# Substitutions at an antibody interface with a PqqD family protein

The target was a PqqD family protein from Sphingomonadaceae.

Target sequence (residues cited without a prefix): MTAAISGSTVVARNPSILFNDFDDGLMMMDIDSGNYFDIDSVGGRIWALIDAPATLDVICESLVAEYDVDADVCRTETIGFIEELAEKGLVTLQES

Starting antibody Fv (heavy chain H:, light chain L:, each numbered sequentially): VH: QVQLQQWGAGLLKPSETLSLTCAVYGGSIFLHKWSWIRQPPGKGLEWIGEINYSGRTNYNPSLKSRVTMSVDTSKNQFSLKVSSVTAADTAVYFCARSGQVSNEMRVWGKGTTVTVSS VL: QSVLTQPPSASGTPGQRVSISCSGSSSNIGRTIVWWYQQLPGTAPKLLIFPKMLPPSGVPDRFSGSKSGTSASLAISGLRSEDEADYYCAAVDLSLRAVVFGTGTKVTVL

Structure prediction before any mutation:
């Protein structure tokens, strides 16, 4: 992935990903690969925020409102997490 | 570039508590999982556990009863305690940054040698 | 406390291809991504295989990984003296909710 993620980039769940919430985590399964992913951190909150497609800006606004984190730090780290999701095929990215 | 610097006491007596700290430079504690791994002399790697930004922990079941991890977001640091140590806890201890999705540990500290005397 | 099983050693001469197996179970390799570490003597492990298509920066393209069923394999083509190290596979075990490592393979370059 070489394209830069910007504030207007739309992040959408890949529909082939099944998932269940548990008390302290999120379990995902990619139907195509058969691989499971065990996510039990703030990342599960990001997944919830993209229940409908959302821009990076909207995601970051929600996280800053919810967590005690500097906005620039939040943006940098959220971009990194979204890149990880995209690299593993869990989301798709659309430039606007 | 993220770098990890770790420190703590290297020589312990049986029954003492091992205490190690890892500082994060060039990045933030936010959104990542932070792991501790150990390696006894001449042996393989053993995952101890992980902690995230919010303080949620996940420990290796074989060690869970003796392990406590903590995070200090104001100092950009995370820590490991292992209580009631024995000679079997002698190892090099590493801190690492893990991914959120598939847990690979990409960035590692240099290691701290911990010896539990007999 | 499940451990992934690897042969304790493997060897080859410069230029040869060496393969390292990693045997697991349906609770780990059968259901989660496998990755590999190289550990040079006296150093921390280095992530060798990234789950996507490309290895991490600074990893030669002659390293490749694969898995089938509950087993995985690391291949080193064009073996070089600097490849002499210990190699560990790793995966998440869903039953334990823990990262499990392989037993380790010492690669010797003859």

All structures and effects described here were predicted by a structural model and, though plausible, have not been verified by experiment.

## The heavy-chain loops and CDR-L3

Round 1 tried H:K33A + H:R56G, and predicted affinity was about unchanged. H:K33 had donated a hydrogen bond to the D38 backbone, and H:R56 had rested against D24. Neither small replacement kept a steady contact, suggesting that these interactions contributed little net benefit. The starting design remained the baseline, the best design so far, on which each new round was built.

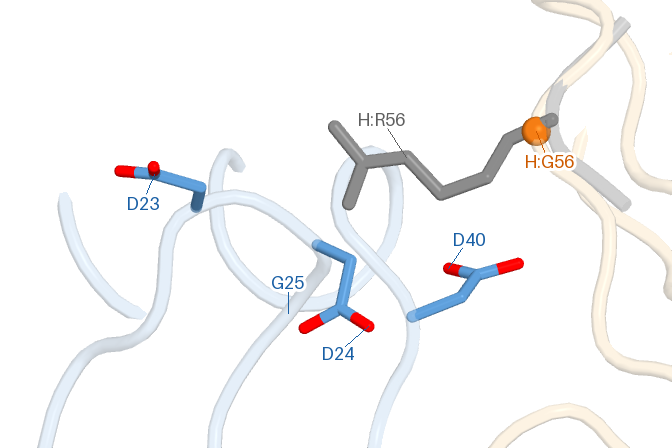
H:R56G near D23, D24, G25 and D40, with the old side chain gray, the new one orange and target residues blue. Here and below, any dashes link polar atoms that lie close in one sampled model; only those that persist from model to model count as bonds in the text.

In round 2, H:G27I + L:L94Y was expected to hurt and was dropped. H:I27 leaned on E77, which glycine had only grazed, while L:Y94 met M27 and Y36 as leucine had. Elsewhere, H:S102 lost its hydrogen bond to K88, a possible cost that could not be assigned to either substitution.

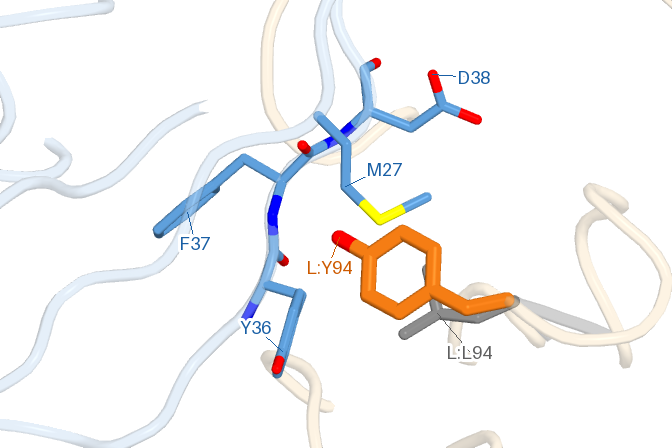
L:L94Y beside M27, Y36, F37 and D38.

Round 3, H:L31I + L:K52H, left predicted affinity level and the baseline in place. H:I31 kept leucine's contacts with V42, I46 and E77 but traded T78 for F81, so this largely hydrophobic patch seemed to accept either isomer. Neither residue at L:52 touched the target steadily.

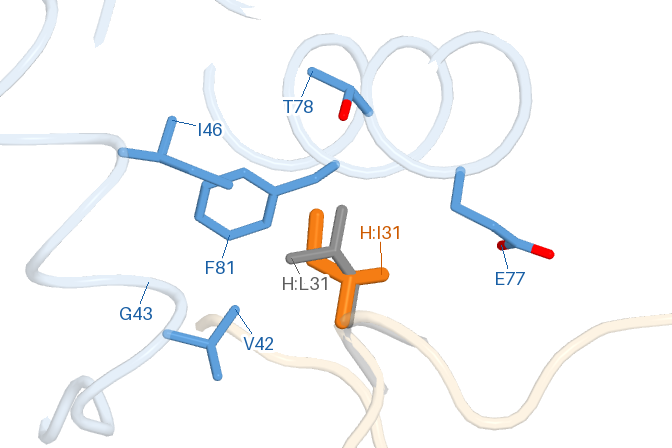
H:L31I among V42, I46, E77, T78 and F81.

H:Q100L + L:K52D, in round 4, was expected to make little difference and was not kept. H:L100 lay against F81 as glutamine had, but lacked its backbone hydrogen bond to E84. L:D52 only brushed N35.

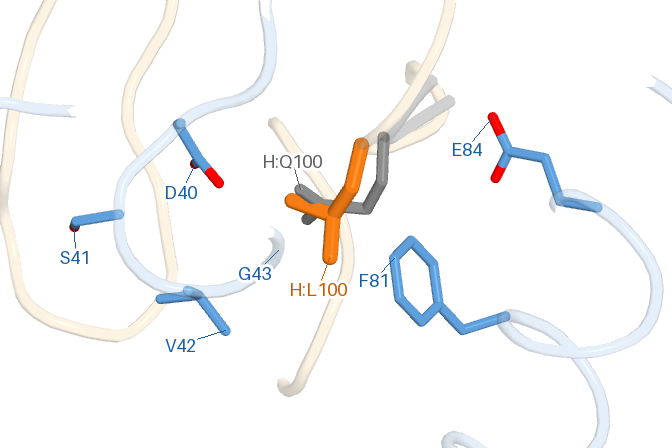
H:Q100L with D40, V42, F81 and E84.

Round 5 paired H:G27Y + L:R97N, with similar predicted affinity and no new baseline. H:Y27, despite its size, scarcely reached E77. The neutral L:N97 gave up arginine's salt bridges to D24 and D38, perhaps cheaply because water competes well for charged groups.

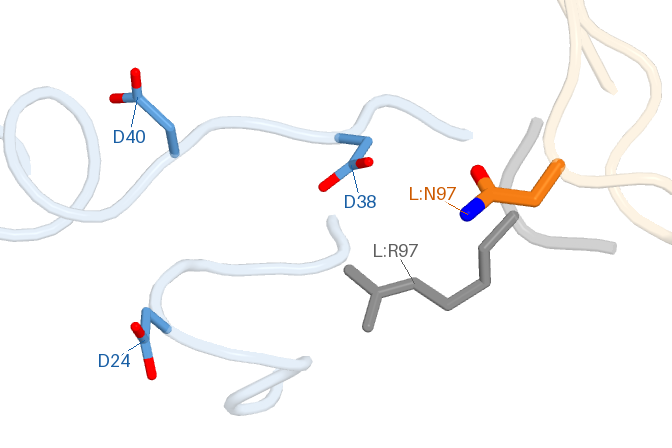
L:R97N near D24, D38 and D40.

In round 6, H:H32V + H:Q100V was expected neither to help nor to hurt, and was set aside. H:V32 could not make histidine's hydrogen bond to E77, while H:V100 preserved the F81 contact and the backbone bond to E84. E77 gained a hydrogen bond from H:S28 and a salt bridge from H:R97, which may have compensated.

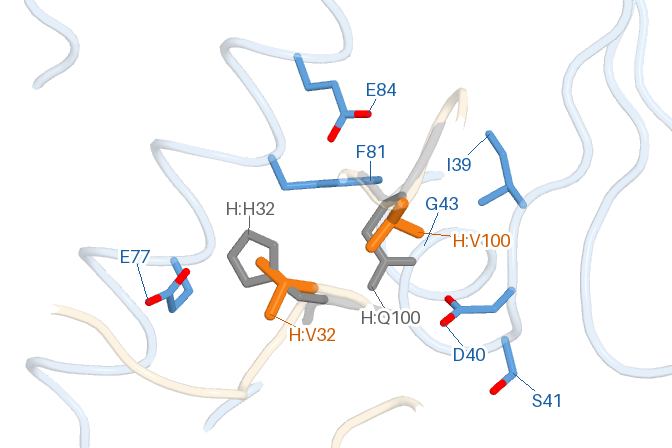
H:H32V + H:Q100V with D40, E77, F81 and E84.

## Around the N35–I39 strand and K88

Round 7 introduced H:G27N + L:T32L, and predicted affinity was far lower. H:G27 had sat at the edge of E77, and L:T32 at the edge of N35 and Y36. The variant could not be placed reliably on the target, so no contacts explained the drop. It was discarded.

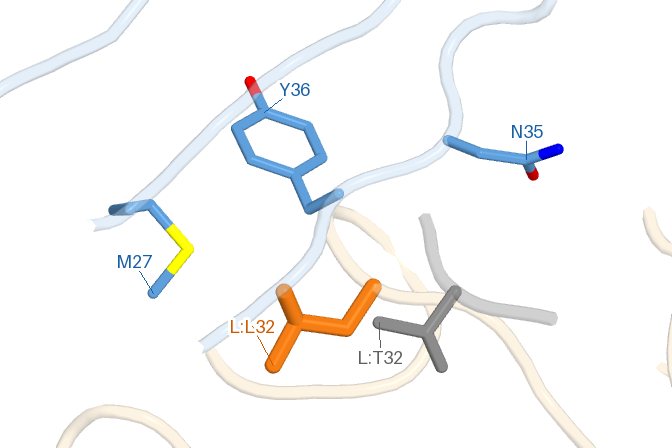
L:T32L near M27, N35 and Y36.

Round 8 introduced L:I33E + L:L54K, which was expected to help and became the baseline. L:E33 kept isoleucine's contact with F37 and also lay along K88, forming a salt bridge as H:E104 lost its own to that lysine. Glutamate plausibly suited the spot by offering methylene groups to the ring and a carboxylate to the amine. L:K54 made only a faint new contact with E87, though neither substitution was tested alone.

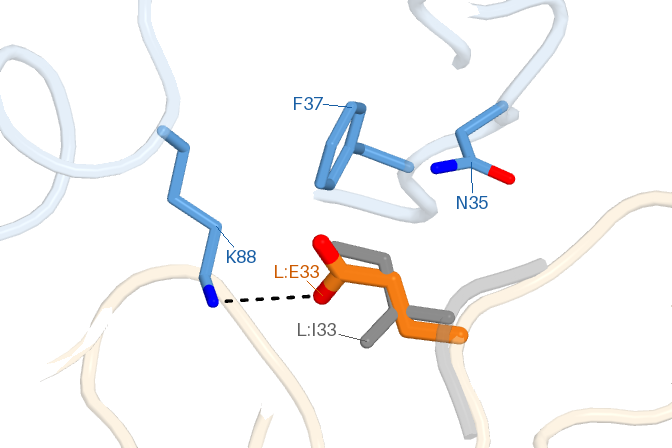
L:I33E with N35, F37 and K88.

With H:K33R + L:L94I in round 9, predicted affinity was higher, and both were carried forward. H:R33 retained lysine's hydrogen bond to the D38 backbone and its contact with D40, and also reached I39. Its broad, positive guanidinium group may have fitted this acidic stretch better. L:I94 met M27 and Y36 as before, and its share was unresolved; L:E33 slipped off F37.

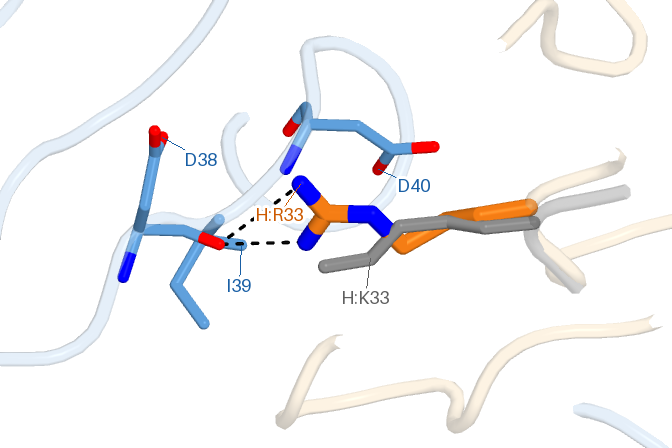
H:K33R beside D38, I39 and D40.

Round 10, L:M53N + L:I94Y, scarcely moved predicted affinity, so the baseline stood. The shorter L:N53 lost methionine's contacts with E87 and K88, while L:Y94 still covered M27 and Y36. Tyrosine's apparent acceptance here hinted that H:G27I had been the liability in round 2, although the backgrounds differed.

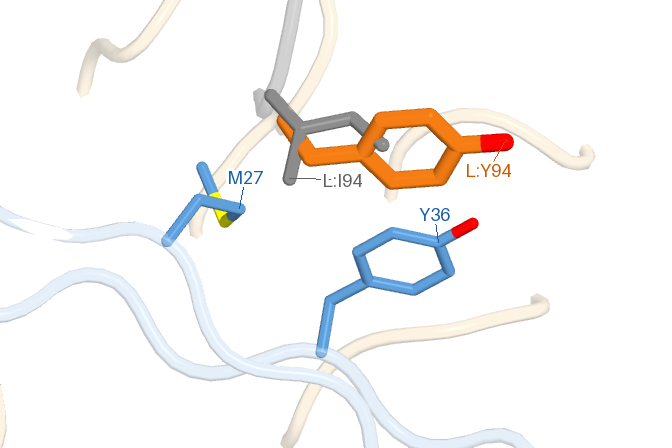
L:I94Y against M27 and Y36.

## CDR-H1 and CDR-H2 around D40 and V42

In round 11, H:N52S + L:R97N was expected to be neutral and was not adopted. H:N52 had hydrogen-bonded to D40 and S41 and touched V42; serine held on to D40 alone. L:N97 again lacked the salt bridges to D24 and D38, but H:R56 took up both, possibly cushioning the loss.

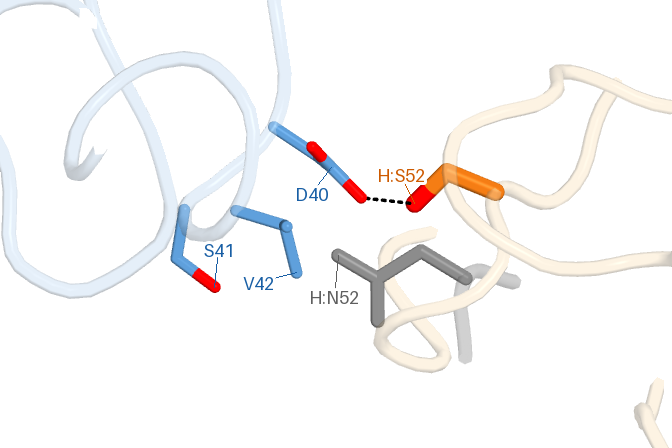
H:N52S beside D40, S41 and V42.

Round 12 tested H:F30I + H:R33E, which was expected to hurt greatly and was rejected. The H:F30 ring had spanned Y67, V69, C74 and E77, whereas isoleucine reached only V69. H:E33 lost the bond to the D38 backbone and put a negative charge beside D40. Reduced packing, charge repulsion or both could have been responsible.

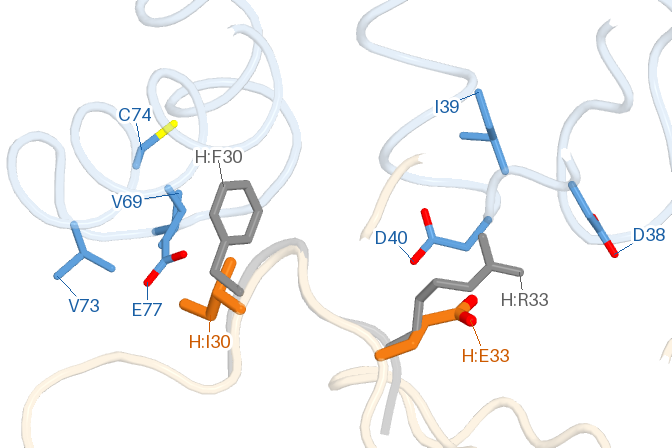
H:F30I + H:R33E with D38, D40, V69, C74 and E77.

For H:S28T + H:L31D, in round 13, predicted affinity was much lower, and the baseline held. H:T28 touched E77 just as serine had. H:D31, however, kept only E77 of leucine's partners, losing V42, I46, T78 and F81. A carboxylate is costly to bury among hydrophobic groups, making H:L31D the likelier cause, though it was not isolated.

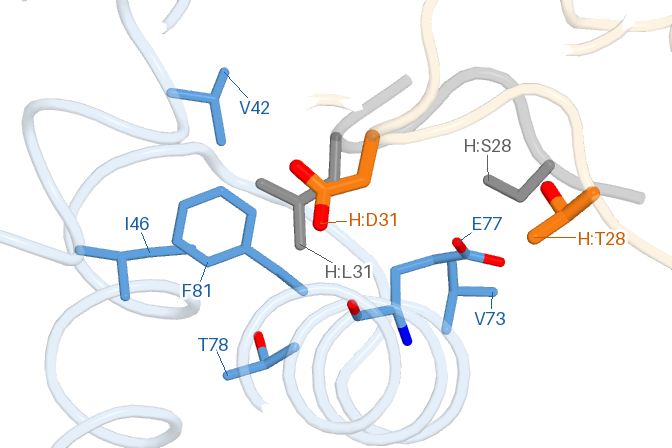
H:S28T + H:L31D with V42, I46, E77, T78 and F81.

H:N52K + H:G99H followed in round 14 and was expected to hurt severely, so neither was kept. H:K52 still touched D40 but lost asparagine's hydrogen bonds to D40 and S41. Where glycine had grazed E84, H:H99 pressed against E84 and K88 and hydrogen-bonded to E87. Contacts from H:L31, H:R33 and H:Y53 also disappeared, suggesting that the added bulk had shifted the antibody.

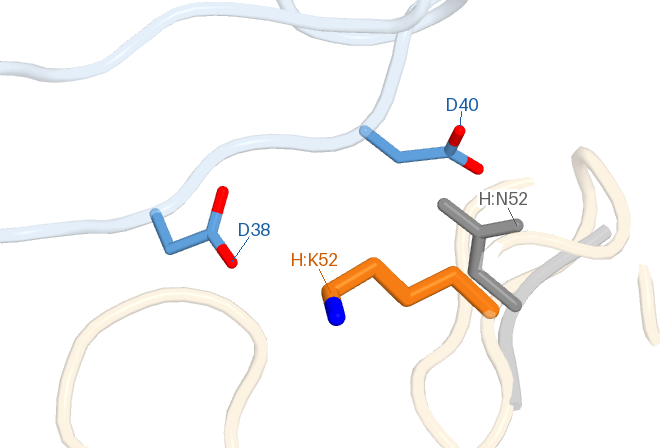
H:N52K near D38 and D40, with the old binder laid onto the new pose.

## The heavy-chain loops along the helices

Round 15 tried H:G99S + H:Q100N, and predicted affinity was higher, making this the baseline. H:S99, like glycine, only skimmed E84. H:N100 kept the F81 contact and the backbone bond to E84, but exchanged glutamine's hydrogen bonds to the E77 and F81 backbones for a side-chain bond to E84. The shorter amide may have been better placed, although serine could also have contributed by restricting the loop.

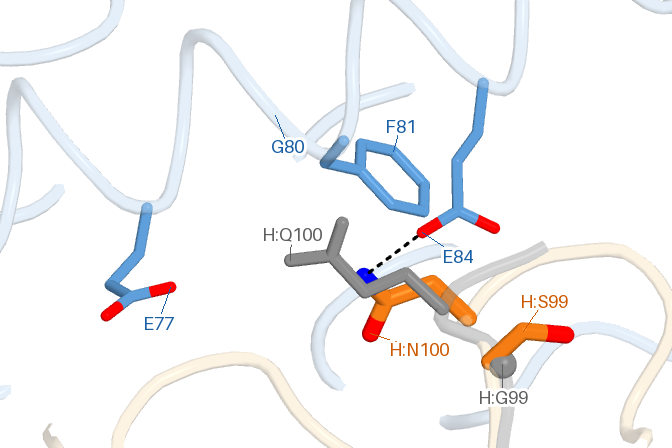
H:G99S + H:Q100N with E77, G80, F81 and E84.

In round 16, H:S54M + H:N100T was expected to hurt and was dropped. H:M54 settled against Y67, which serine had hardly reached. H:T100 stayed on F81 but lost both hydrogen bonds to E84, and neighboring H:V101 lost its backbone bond there too. Loosening this network may have outweighed the added packing.

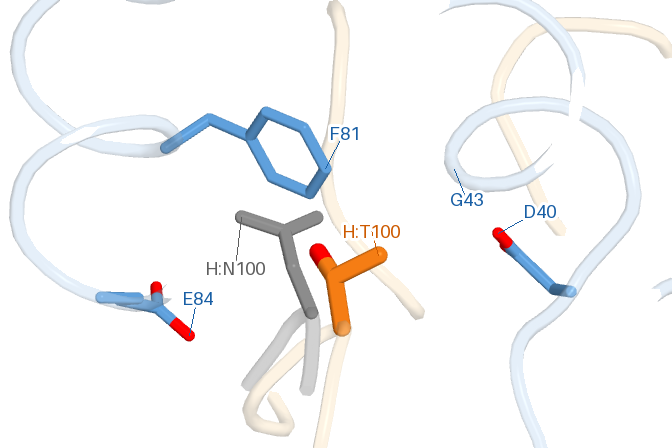
H:N100T with D40, G43, F81 and E84.

Round 17, H:S54F + H:N100D, gave lower predicted affinity and left the baseline unchanged. H:F54 reached V42 and Y67, but H:F30 and H:Y53 both lost Y67, as though the new ring had displaced them. H:D100 kept F81, lost the bonds to E84 and sat near the like-charged D40. Aspartate resembles asparagine in shape, but its carboxylate cannot donate a hydrogen bond.

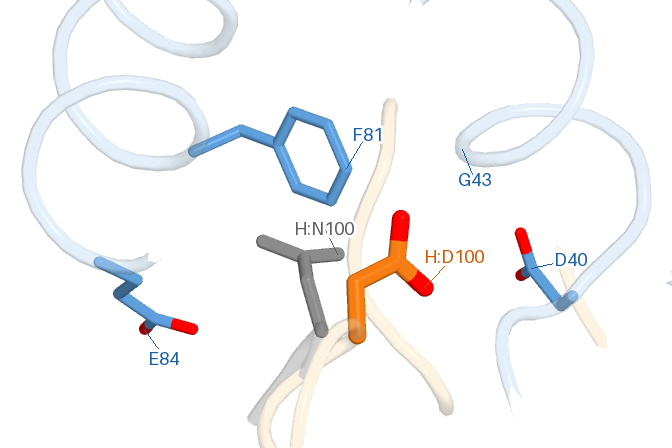
H:N100D with D40, G43, F81 and E84.

Round 18 combined H:F30Q + H:N52V, which was expected to hurt greatly and was not retained. H:Q30 touched V69 and V73 but lost the ring's contacts with Y67, C74 and E77. The nonpolar H:V52 could not hydrogen-bond to D40 or S41, and H:L31 came away from I46 and F81. Hydrophobic and polar anchors probably weakened together.

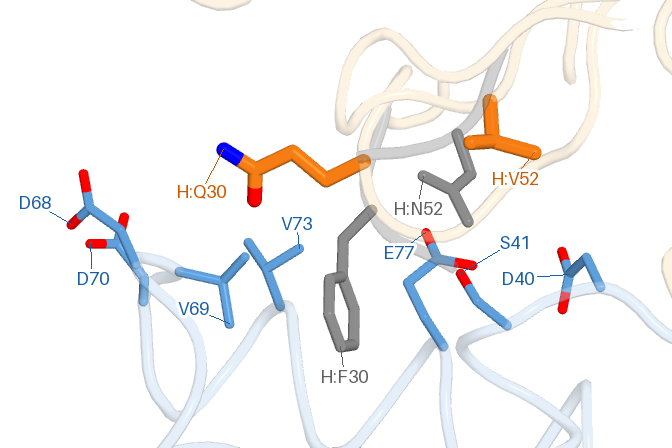
H:F30Q + H:N52V with D40, S41, V69, V73 and E77.

## The whole interface

The best design came from round 15 and carried H:K33R + H:G99S + H:Q100N + L:I33E + L:L54K + L:L94I. Its predicted affinity was far higher than the starting design's, and its interface was modelled with confidence.

Final design: VH: QVQLQQWGAGLLKPSETLSLTCAVYGGSIFLHRWSWIRQPPGKGLEWIGEINYSGRTNYNPSLKSRVTMSVDTSKNQFSLKVSSVTAADTAVYFCARSSNVSNEMRVWGKGTTVTVSS VL: QSVLTQPPSASGTPGQRVSISCSGSSSNIGRTEVWWYQQLPGTAPKLLIFPKMKPPSGVPDRFSGSKSGTSASLAISGLRSEDEADYYCAAVDISLRAVVFGTGTKVTVL

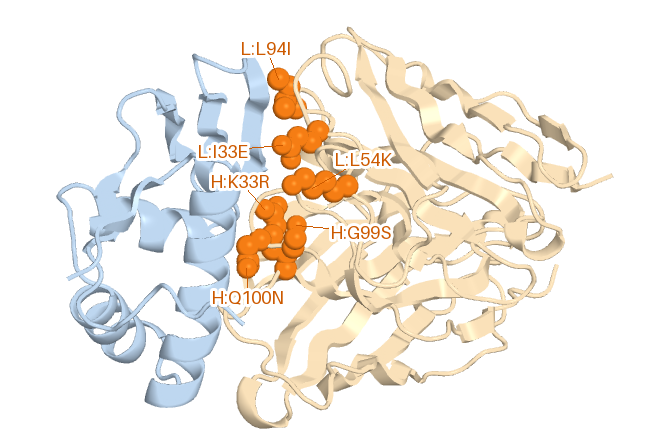
The final complex, with the target pale blue, the binder pale orange and side chains that differ from the start as orange spheres.

Because substitutions came in pairs, the preferences of single positions remained inferences. The predictions favored a hydrophobic center in CDR-H1: an aromatic ring at H:30 across Y67, V69 and C74, and leucine or isoleucine at H:31 against V42, I46 and F81. H:V101, never varied, added packing against F37, I39, F81 and L85.

Around that center, they favored well-fitted polar partners: arginine at H:33 along D38–D40, a small hydrogen-bonding residue at H:52 for D40, asparagine at H:100 for E84 alongside a small H:99, and glutamate at L:33 for K88. L:94 appeared to accept several bulky side chains over M27 and Y36, and the contacts of either H:R56 or L:R97 seemed dispensable.

The predictions disfavored designs with acidic residues at H:31, H:33 or H:100, without the ring at H:30, with lysine or valine at H:52, or with added bulk at H:54 or H:99, where new contacts came with the loss of established ones.